The target is an acyl carrier protein from Myxococcia.

Target sequence: MSRAEILGRIQLMMKELFELDSVRVQPDARLVEDLELDSLDAIDLAVKVEETTGLAFDEARIRELRTVDDVIVAIEGIVSAQGLPALRSLAPAQTDR

Starting binder sequence: PEESEEERRRREERKRRRREFIARESPELEDFIRDWARGDPDPSDAIIRLIKEALRRYRRESR

This is the structural model for those sequences.
Amino acid sequence: MSRAEILGRIQLMMKELFELDSVRVQPDARLVEDLELDSLDAIDLAVKVEETTGLAFDEARIRELRTVDDVIVAIEGIVSAQGLPALRSLAPAQTDR
Amino acid sequence: PEESEEERRRREERKRRRREFIARESPELEDFIRDWARGDPDPSDAIIRLIKEALRRYRRESR
């Protein structure tokens, strides 16, 4: 799964959770300074990722998030550790039918 | 286009409601939210786990 695909999924999550326009959600955007998100928002995003993917997003990783790129890297690392089947959970509810 | 004042106000109100929900979940979270509001400290792993649990409930209840 490419970084562009991951970015697109993050943009949808941030639009749903925070009402942020996707044009603002770019890899270089800083979560706090540019997007006006706080540390609770970062945790909320992580919970959304866990709910939609089934991936474990551990607390140390969450604490390290500063930019959208950090979220991309974290998801890339989780995918690497847990394998490609977990990524199909990012699709809508019907993925294997 | 650019975010309107109404959109910003709605986003800030949503954040406030979420904070209030989290603070009610336990004395540990109430203390954390109080300290966080003063300086936004990095939460511990234990606090993050409690916040995750609270947010899962919050999202179920508020959709």
């Amino acid at each position: 799964m490419s970084r562009a695909e991951i970015l697109g999924r993050i943009q949808l999550m941030m639009k749903e959770l925070f009402e942020l326009d996707s044009v603002r959600v770019q890899p270089d955007a800083r979560l706090v300074e540019d997007l006006e998100l706080d540390s609770l928002d970062a945790i909320d995003l992580a919970v959304k990722v866990e709910e939609t993917t089934g991936l474990a997003f551990d607390e140390a990783r969450i604490r390290e998030l500063r930019t959208v790129d950090d979220v991309i890297v974290a998801i890339e690392g989780i995918v690497s550790a847990q394998g490609l089947p977990a990524l199909r959970s990012l699709a809508p509810a019907q993925t294997d039918r | 286009p650019e975010e309107s004042e109404e959109e910003r106000r709605r986003r800030e109100e949503r954040k406030r409601r979420r904070r209030e929900f989290i603070a009610r979940e336990s004395p540990e979270l109430e203390d954390f939210i109080r300290d966080w509001a003063r300086g936004d400290p990095d939460p511990s792993d234990a606090i993050i786990r409690l916040i995750k649990e609270a947010l899962r409930r919050y999202r179920r209840e508020s959709r």

All structures and binding outcomes here are computational predictions, not experimental measurements.

## Step 1: Positions 3 and 45

The starting binder, the first reference, receives Glu3→Leu and Asp45→Leu. Glu3 lies near the target's like-charged Glu36; Asp45, in helix 3, touches target Glu59 and salt-bridges Arg63. The pair is expected to hurt and is dropped. Leu45 rests against target Glu59, Ala60 and Arg63, while Leu3 grazes Arg24. The lost bridge may matter, but either mutation could be responsible.

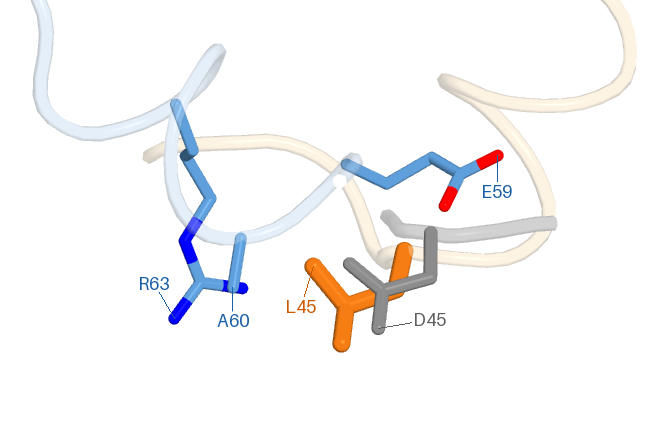
Asp45→Leu, with the old side chain gray, the new one orange, and target Glu59, Ala60 and Arg63 blue. Each close-up shows one of several predicted models, with close polar atoms joined by dashes; some don't hold up in repeat predictions, and the text doesn't count them.

## Step 2: Positions 15 and 63

Lys15→Arg alters a helix 1 residue that bonds to the target's Glu36 backbone and Asp41; Arg63→Gln alters a binder residue with no lasting contact. Predicted binding is about unchanged, and the reference stays. Arg15 keeps both interactions, suggesting that either cation serves.

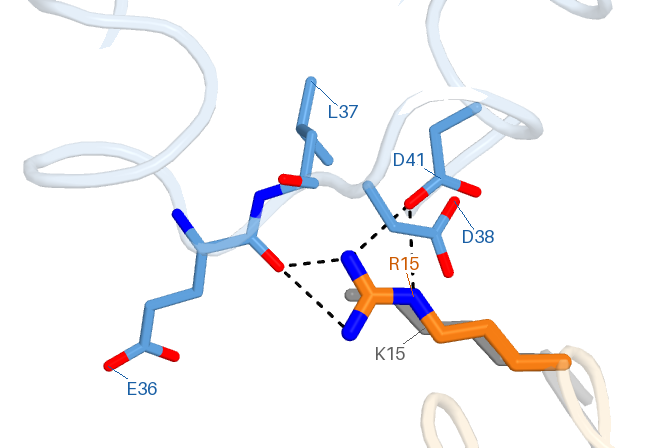
Lys15→Arg with target Glu36, Asp38 and Asp41.

## Step 3: Positions 48 and 52

Helix 3 receives Ile48→Leu and Lys52→Glu. Ile48 contacts target Ile43 and Glu59; Lys52 bridges target Glu50 and Glu59, bonds to the Phe57 backbone and touches Val47 and Ile62. The variant is predicted to bind worse and is discarded. Leu48 keeps its partners, but Glu52 retains only Val47, making charge reversal beside two carboxylates the likelier cause.

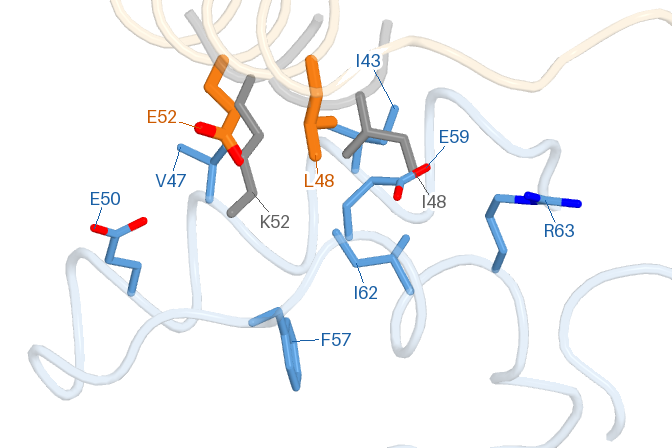
Lys52→Glu and Ile48→Leu with target Ile43, Val47, Glu50 and Glu59.

## Step 4: Positions 15 and 55

Lys15→Met replaces the partner of target Glu36 and Asp41, and Leu55→Tyr replaces a helix 3 residue lying against target Ile43 and Asp44. These mutations are predicted to destabilize the complex and are not kept. Tyr55 adds contacts, but Met15 only brushes the target, and binder Arg18 loses its bridge to Asp38. Lost charge pairing probably outweighs the gains.

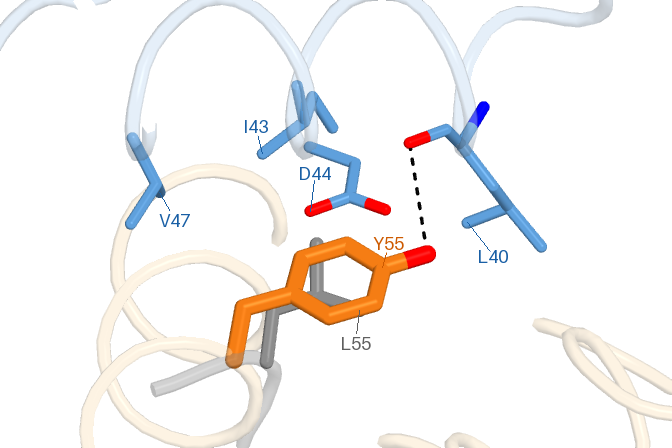
Leu55→Tyr with target Leu40, Ile43, Asp44 and Val47.

## Step 5: Positions 3, 22 and 55

The mutations are Glu3→Lys, Ile22→Trp and Leu55→Arg. Glu3 neighbors target Glu36, Ile22 in helix 1 grazes Leu40, and Leu55 covers Ile43 and Asp44. This is a poorer predicted binder, so the reference stands. Trp22 meets target Leu40 and Asp44, while binder Arg18 loses its Asp38 bridge. Arg55 pairs with target Asp44 but leaves Ile43 and approaches Lys48, possibly adding repulsion.

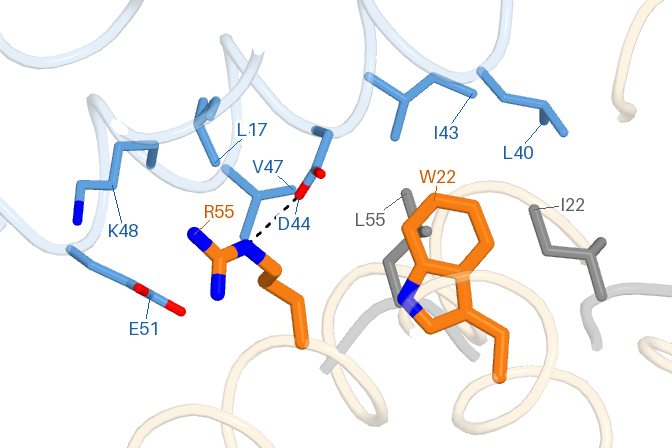
Leu55→Arg and Ile22→Trp with target Leu40, Ile43, Asp44 and Lys48.

## Step 6: Positions 1 and 45

Pro1→Thr changes the unengaged terminus, and Asp45→Trp changes the partner of target Glu59 and Arg63. The variant is predicted to bind far worse and is dropped. Trp45 only skims target Asp58 and Glu59, and binder Pro43 and Lys52 lose hydrogen bonds. The indole may be too bulky to settle here.

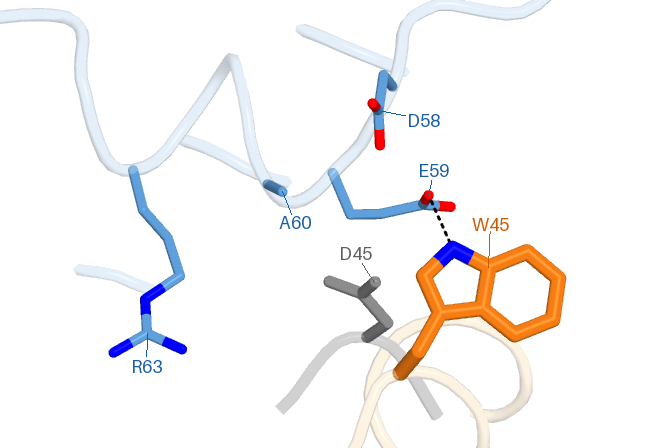
Asp45→Trp with target Asp58, Glu59, Ala60 and Arg63.

## Step 7: Positions 48 and 56

Ile48→Asn and Arg56→Lys alter helix 3, where Ile48 touches target Ile43 and Glu59, and Arg56 bridges Glu50. Together they are predicted to be harmful and are set aside. Asn48 hydrogen-bonds to target Glu59 but leaves Ile43; Lys56 touches Val47 instead of Glu50. Lost hydrophobic packing and lost charge pairing are both plausible causes.

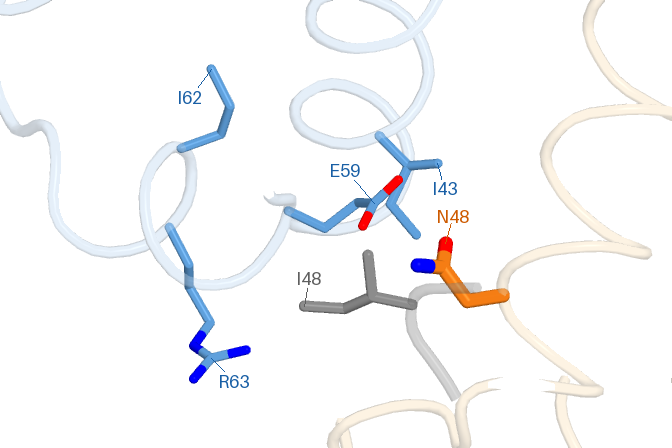
Ile48→Asn with target Ile43, Glu59, Ile62 and Arg63.

## Step 8: Positions 1 and 42

Pro1→Lys and Asp42→Glu change loop residues without persistent target contacts. They are predicted to be harmless but offer no gain, and the reference stays. The longer Glu42 reaches target Arg63, apparently to little effect.

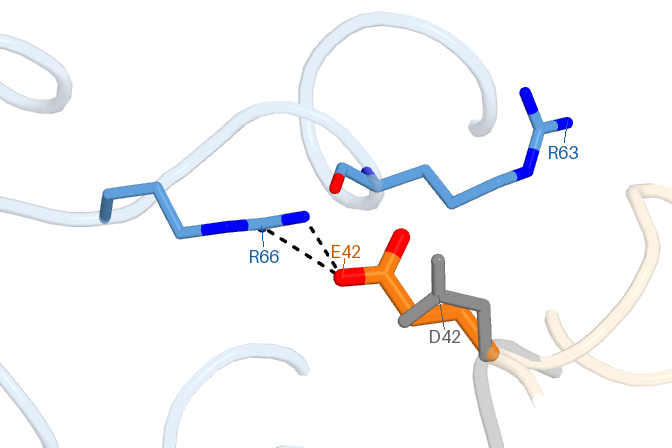
Asp42→Glu with target Arg63 and Arg66.

## Step 9: Positions 19, 36 and 45

This step combines Arg19→Asn, Trp36→Val and Asp45→Leu, one per helix. Arg19 grazes target Leu40; Trp36 contacts target Asp38, Ser39 and Leu40; Asp45 bridges target Arg63. The combination is predicted to bind better and becomes the reference. Val36 keeps only Asp38, Leu45 lies against target Glu59 and Ala60, and the binder's Pro41 backbone bonds to Ser39. A smaller residue 36 may let that loop approach, although no mutation is isolated, and Leu45 also appears in the unfavorable pair of step 1.

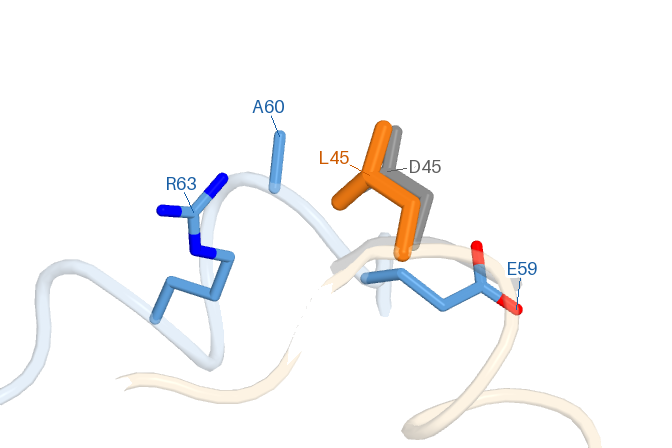
Asp45→Leu with target Glu59, Ala60 and Arg63.

## Step 10: Positions 45 and 48

Leu45→Asp accompanies Ile48→Phe. Leu45 touches target Glu59 and Ala60, while Ile48 now sits among target Ile43, Glu59, Ile62 and Arg63. The changes are expected to hurt and are not retained. Asp45 faces the like-charged Glu59 without regaining its bridge, and Phe48 loses Arg63. Repulsion or a poorly fitting ring could explain this.

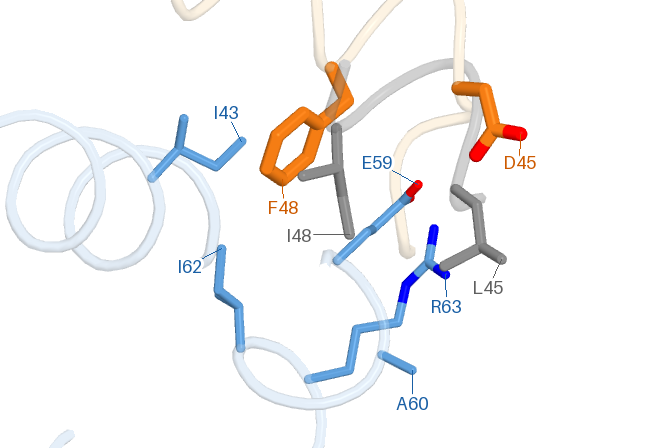
Ile48→Phe and Leu45→Asp with target Ile43, Glu59, Ile62 and Arg63.

## Step 11: Positions 11 and 51

Arg11→Trp replaces a helix 1 residue that touches target Phe18 and bridges Glu36. Ile51→Phe replaces a helix 3 contact with target Leu40 and Ile43. The result is a poorer predicted binder and is discarded. Trp11 spreads over target Leu17, Phe18, Glu19 and Asp41, and Phe51 keeps its partners. Extra packing may not repay the lost bridge, or Phe51 may crowd its site.

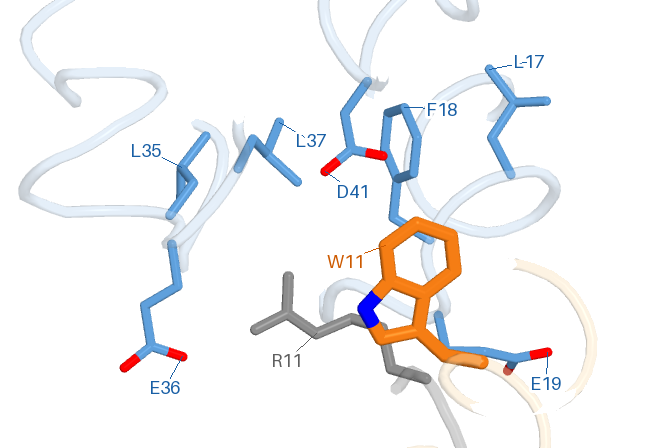
Arg11→Trp with target Leu17, Phe18, Glu19, Glu36 and Asp41.

## Step 12: Positions 22, 43 and 49

The binder receives Ile22→Thr, Pro43→Asp and Arg49→Val. Ile22 brushes target Leu40; loop residue Pro43 touches target Ser39 and bonds through its backbone to Arg63; Arg49 leans on target Glu59. The set is predicted to destabilize the complex greatly and is dropped. Asp43 and Val49 disengage, and binder Asp40 and Pro41 lose their bonds to Ser39. Proline's rigidity may organize this loop.

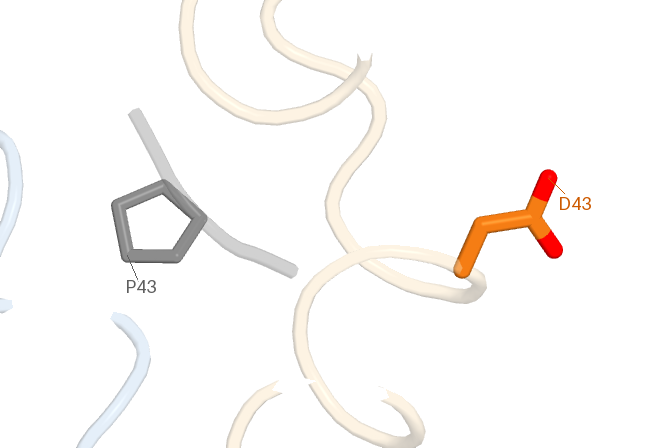
Pro43→Asp, with the old binder overlaid on the new pose and no target residue near enough to draw.

## Step 13: Positions 7 and 15

Helix 1 receives Glu7→Thr and Lys15→Arg. Glu7 skims target Glu19, and Lys15 now bridges target Asp38 and Asp41. The pair is expected to help and joins the reference. Arg15 keeps Asp41 and exchanges Asp38 for the target's Glu36 backbone, while binder Arg10 reaches Glu19. Because Lys15→Arg makes little difference in step 2, removing a negative charge may be what matters, though the background has changed.

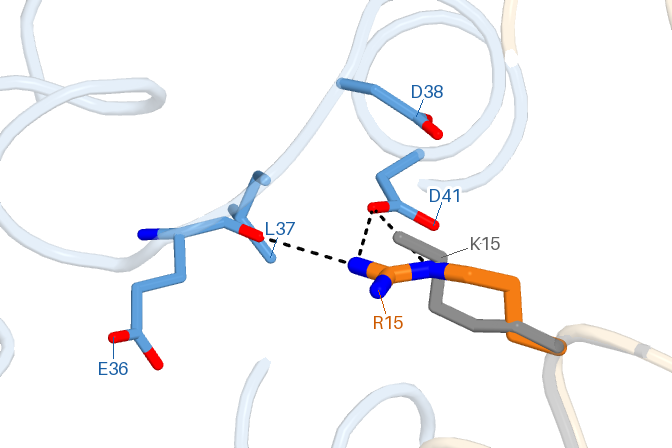
Lys15→Arg with target Glu36, Asp38 and Asp41.

## Step 14: Positions 3 and 14

Glu3→Leu changes a currently unengaged residue, and Arg14→Leu changes a helix 1 residue bonded to the target's Glu16 backbone and Glu19. The variant is predicted to bind worse and is not kept. Leu14 merely rests on Glu19, so the lost polar bonds are the likely cost, although Leu3 is shared with step 1 and may contribute.

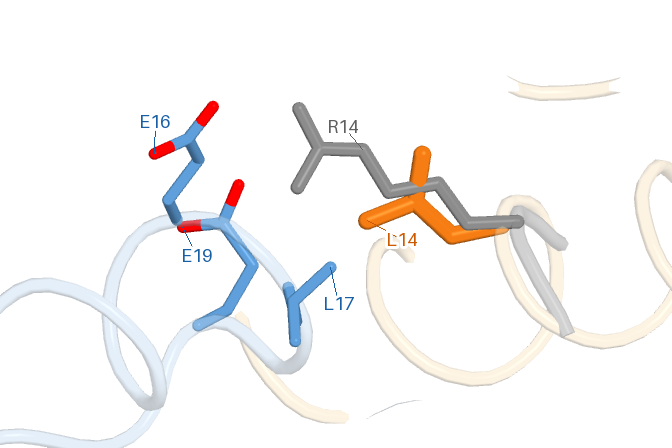
Arg14→Leu with target Glu16, Leu17 and Glu19.

## Step 15: Positions 14, 45 and 59

Arg14→Met, Leu45→Asp and Arg59→Gln come together. Arg14 engages target Glu16 and Glu19, Leu45 touches Glu59 and Ala60, and Arg59 in helix 3 bridges target Asp44 and Glu51. The mutations are predicted to be harmful and are discarded. Asp45 regains target Arg63, Met14 touches Leu17 and Glu19, and Gln59 hydrogen-bonds to Asp44. These contacts probably cannot replace the arginines' salt bridges.

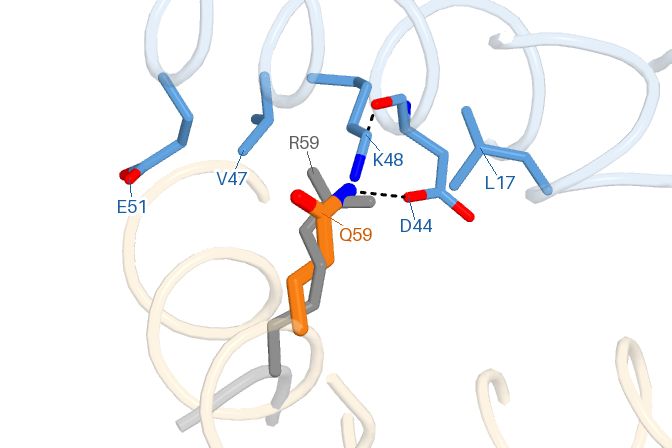
Arg59→Gln with target Asp44, Val47, Lys48 and Glu51.

## Step 16: Positions 45 and 59

Leu45→Asp, beside target Glu59 and Ala60, is paired with Arg59→Ala, at the bridge to target Asp44 and Glu51. This is a poorer predicted binder, leaving the reference unchanged. Asp45 bridges target Arg63, but Ala59 makes no lasting contact. Losing the arginine probably costs, though the aspartate's share is unresolved.

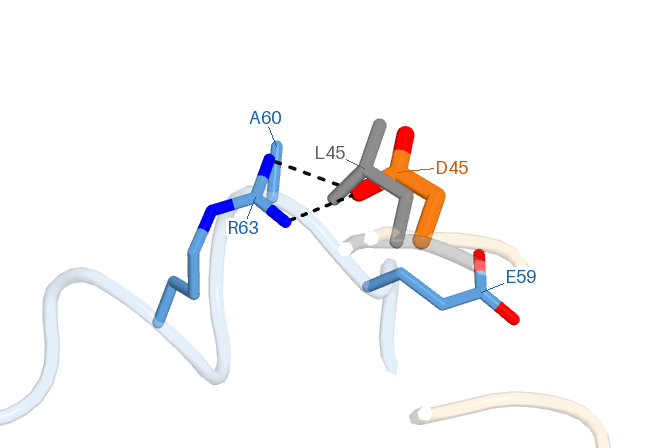
Leu45→Asp with target Glu59, Ala60 and Arg63.

## Step 17: Positions 42 and 51

Asp42→Arg changes a loop residue now bridging target Arg63, and Ile51→Thr changes a contact with target Leu40 and Ile43. The pair is predicted to stabilize the complex and is adopted. Arg42 lies against Arg63 despite the positive charge there and at target Arg66; these contacts do not readily explain the gain. Thr51 keeps only Ile43, while binder Phe32 reaches target Ser39 and Ile43, perhaps using space freed by threonine.

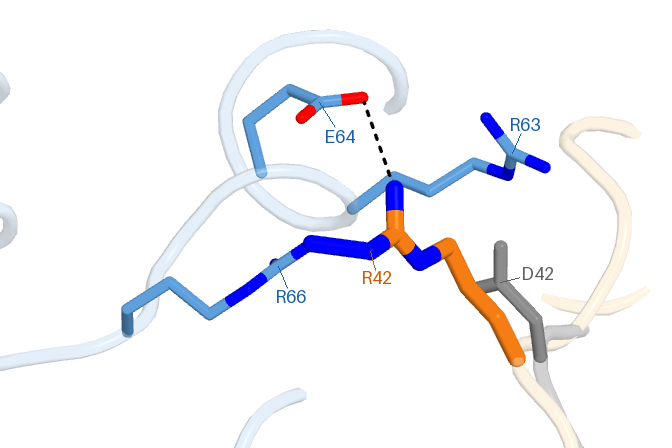
Asp42→Arg with target Arg63, Glu64 and Arg66.

## Resulting design

The best design carries Glu7→Thr, Lys15→Arg, Arg19→Asn, Trp36→Val, Asp42→Arg, Asp45→Leu and Ile51→Thr, and is predicted to bind far better than the start.

Final binder sequence: PEESEETRRRREERRRRRNEFIARESPELEDFIRDVARGDPRPSLAIIRLTKEALRRYRRESR

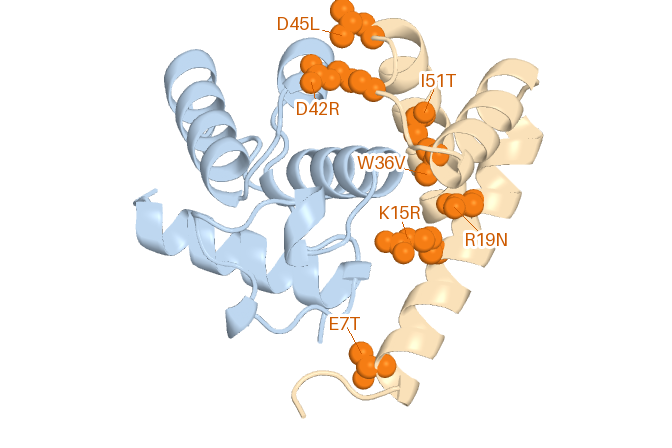
The final complex, with the target pale blue, the binder pale orange and mutated side chains as orange spheres.

## What the predictions favor

The predictions favor positive side chains around a hydrophobic center. Binder Arg14, Arg15 and Arg18 pair with target Glu19, Asp38, Asp41 and Asp44, while binder Lys52, Arg56 and Arg59 meet target Asp44, Glu50, Glu51 and Glu59. Between them, binder Phe32, Ile48 and Leu55 cover target Leu40, Ile43, Val47 and Ile62. The binder loop holds target Ser39 and Arg63 through Asp40 and Pro43. Compact residues at binder positions 36 and 51 and leucine at 45 are favored, though only tested in combinations.

With the same caveat, the predictions argue against removing positive charge at binder positions 11, 14, 15, 52 or 59, replacing Pro43, making position 48 polar, or placing aromatic rings at 45, 48, 51 or 55.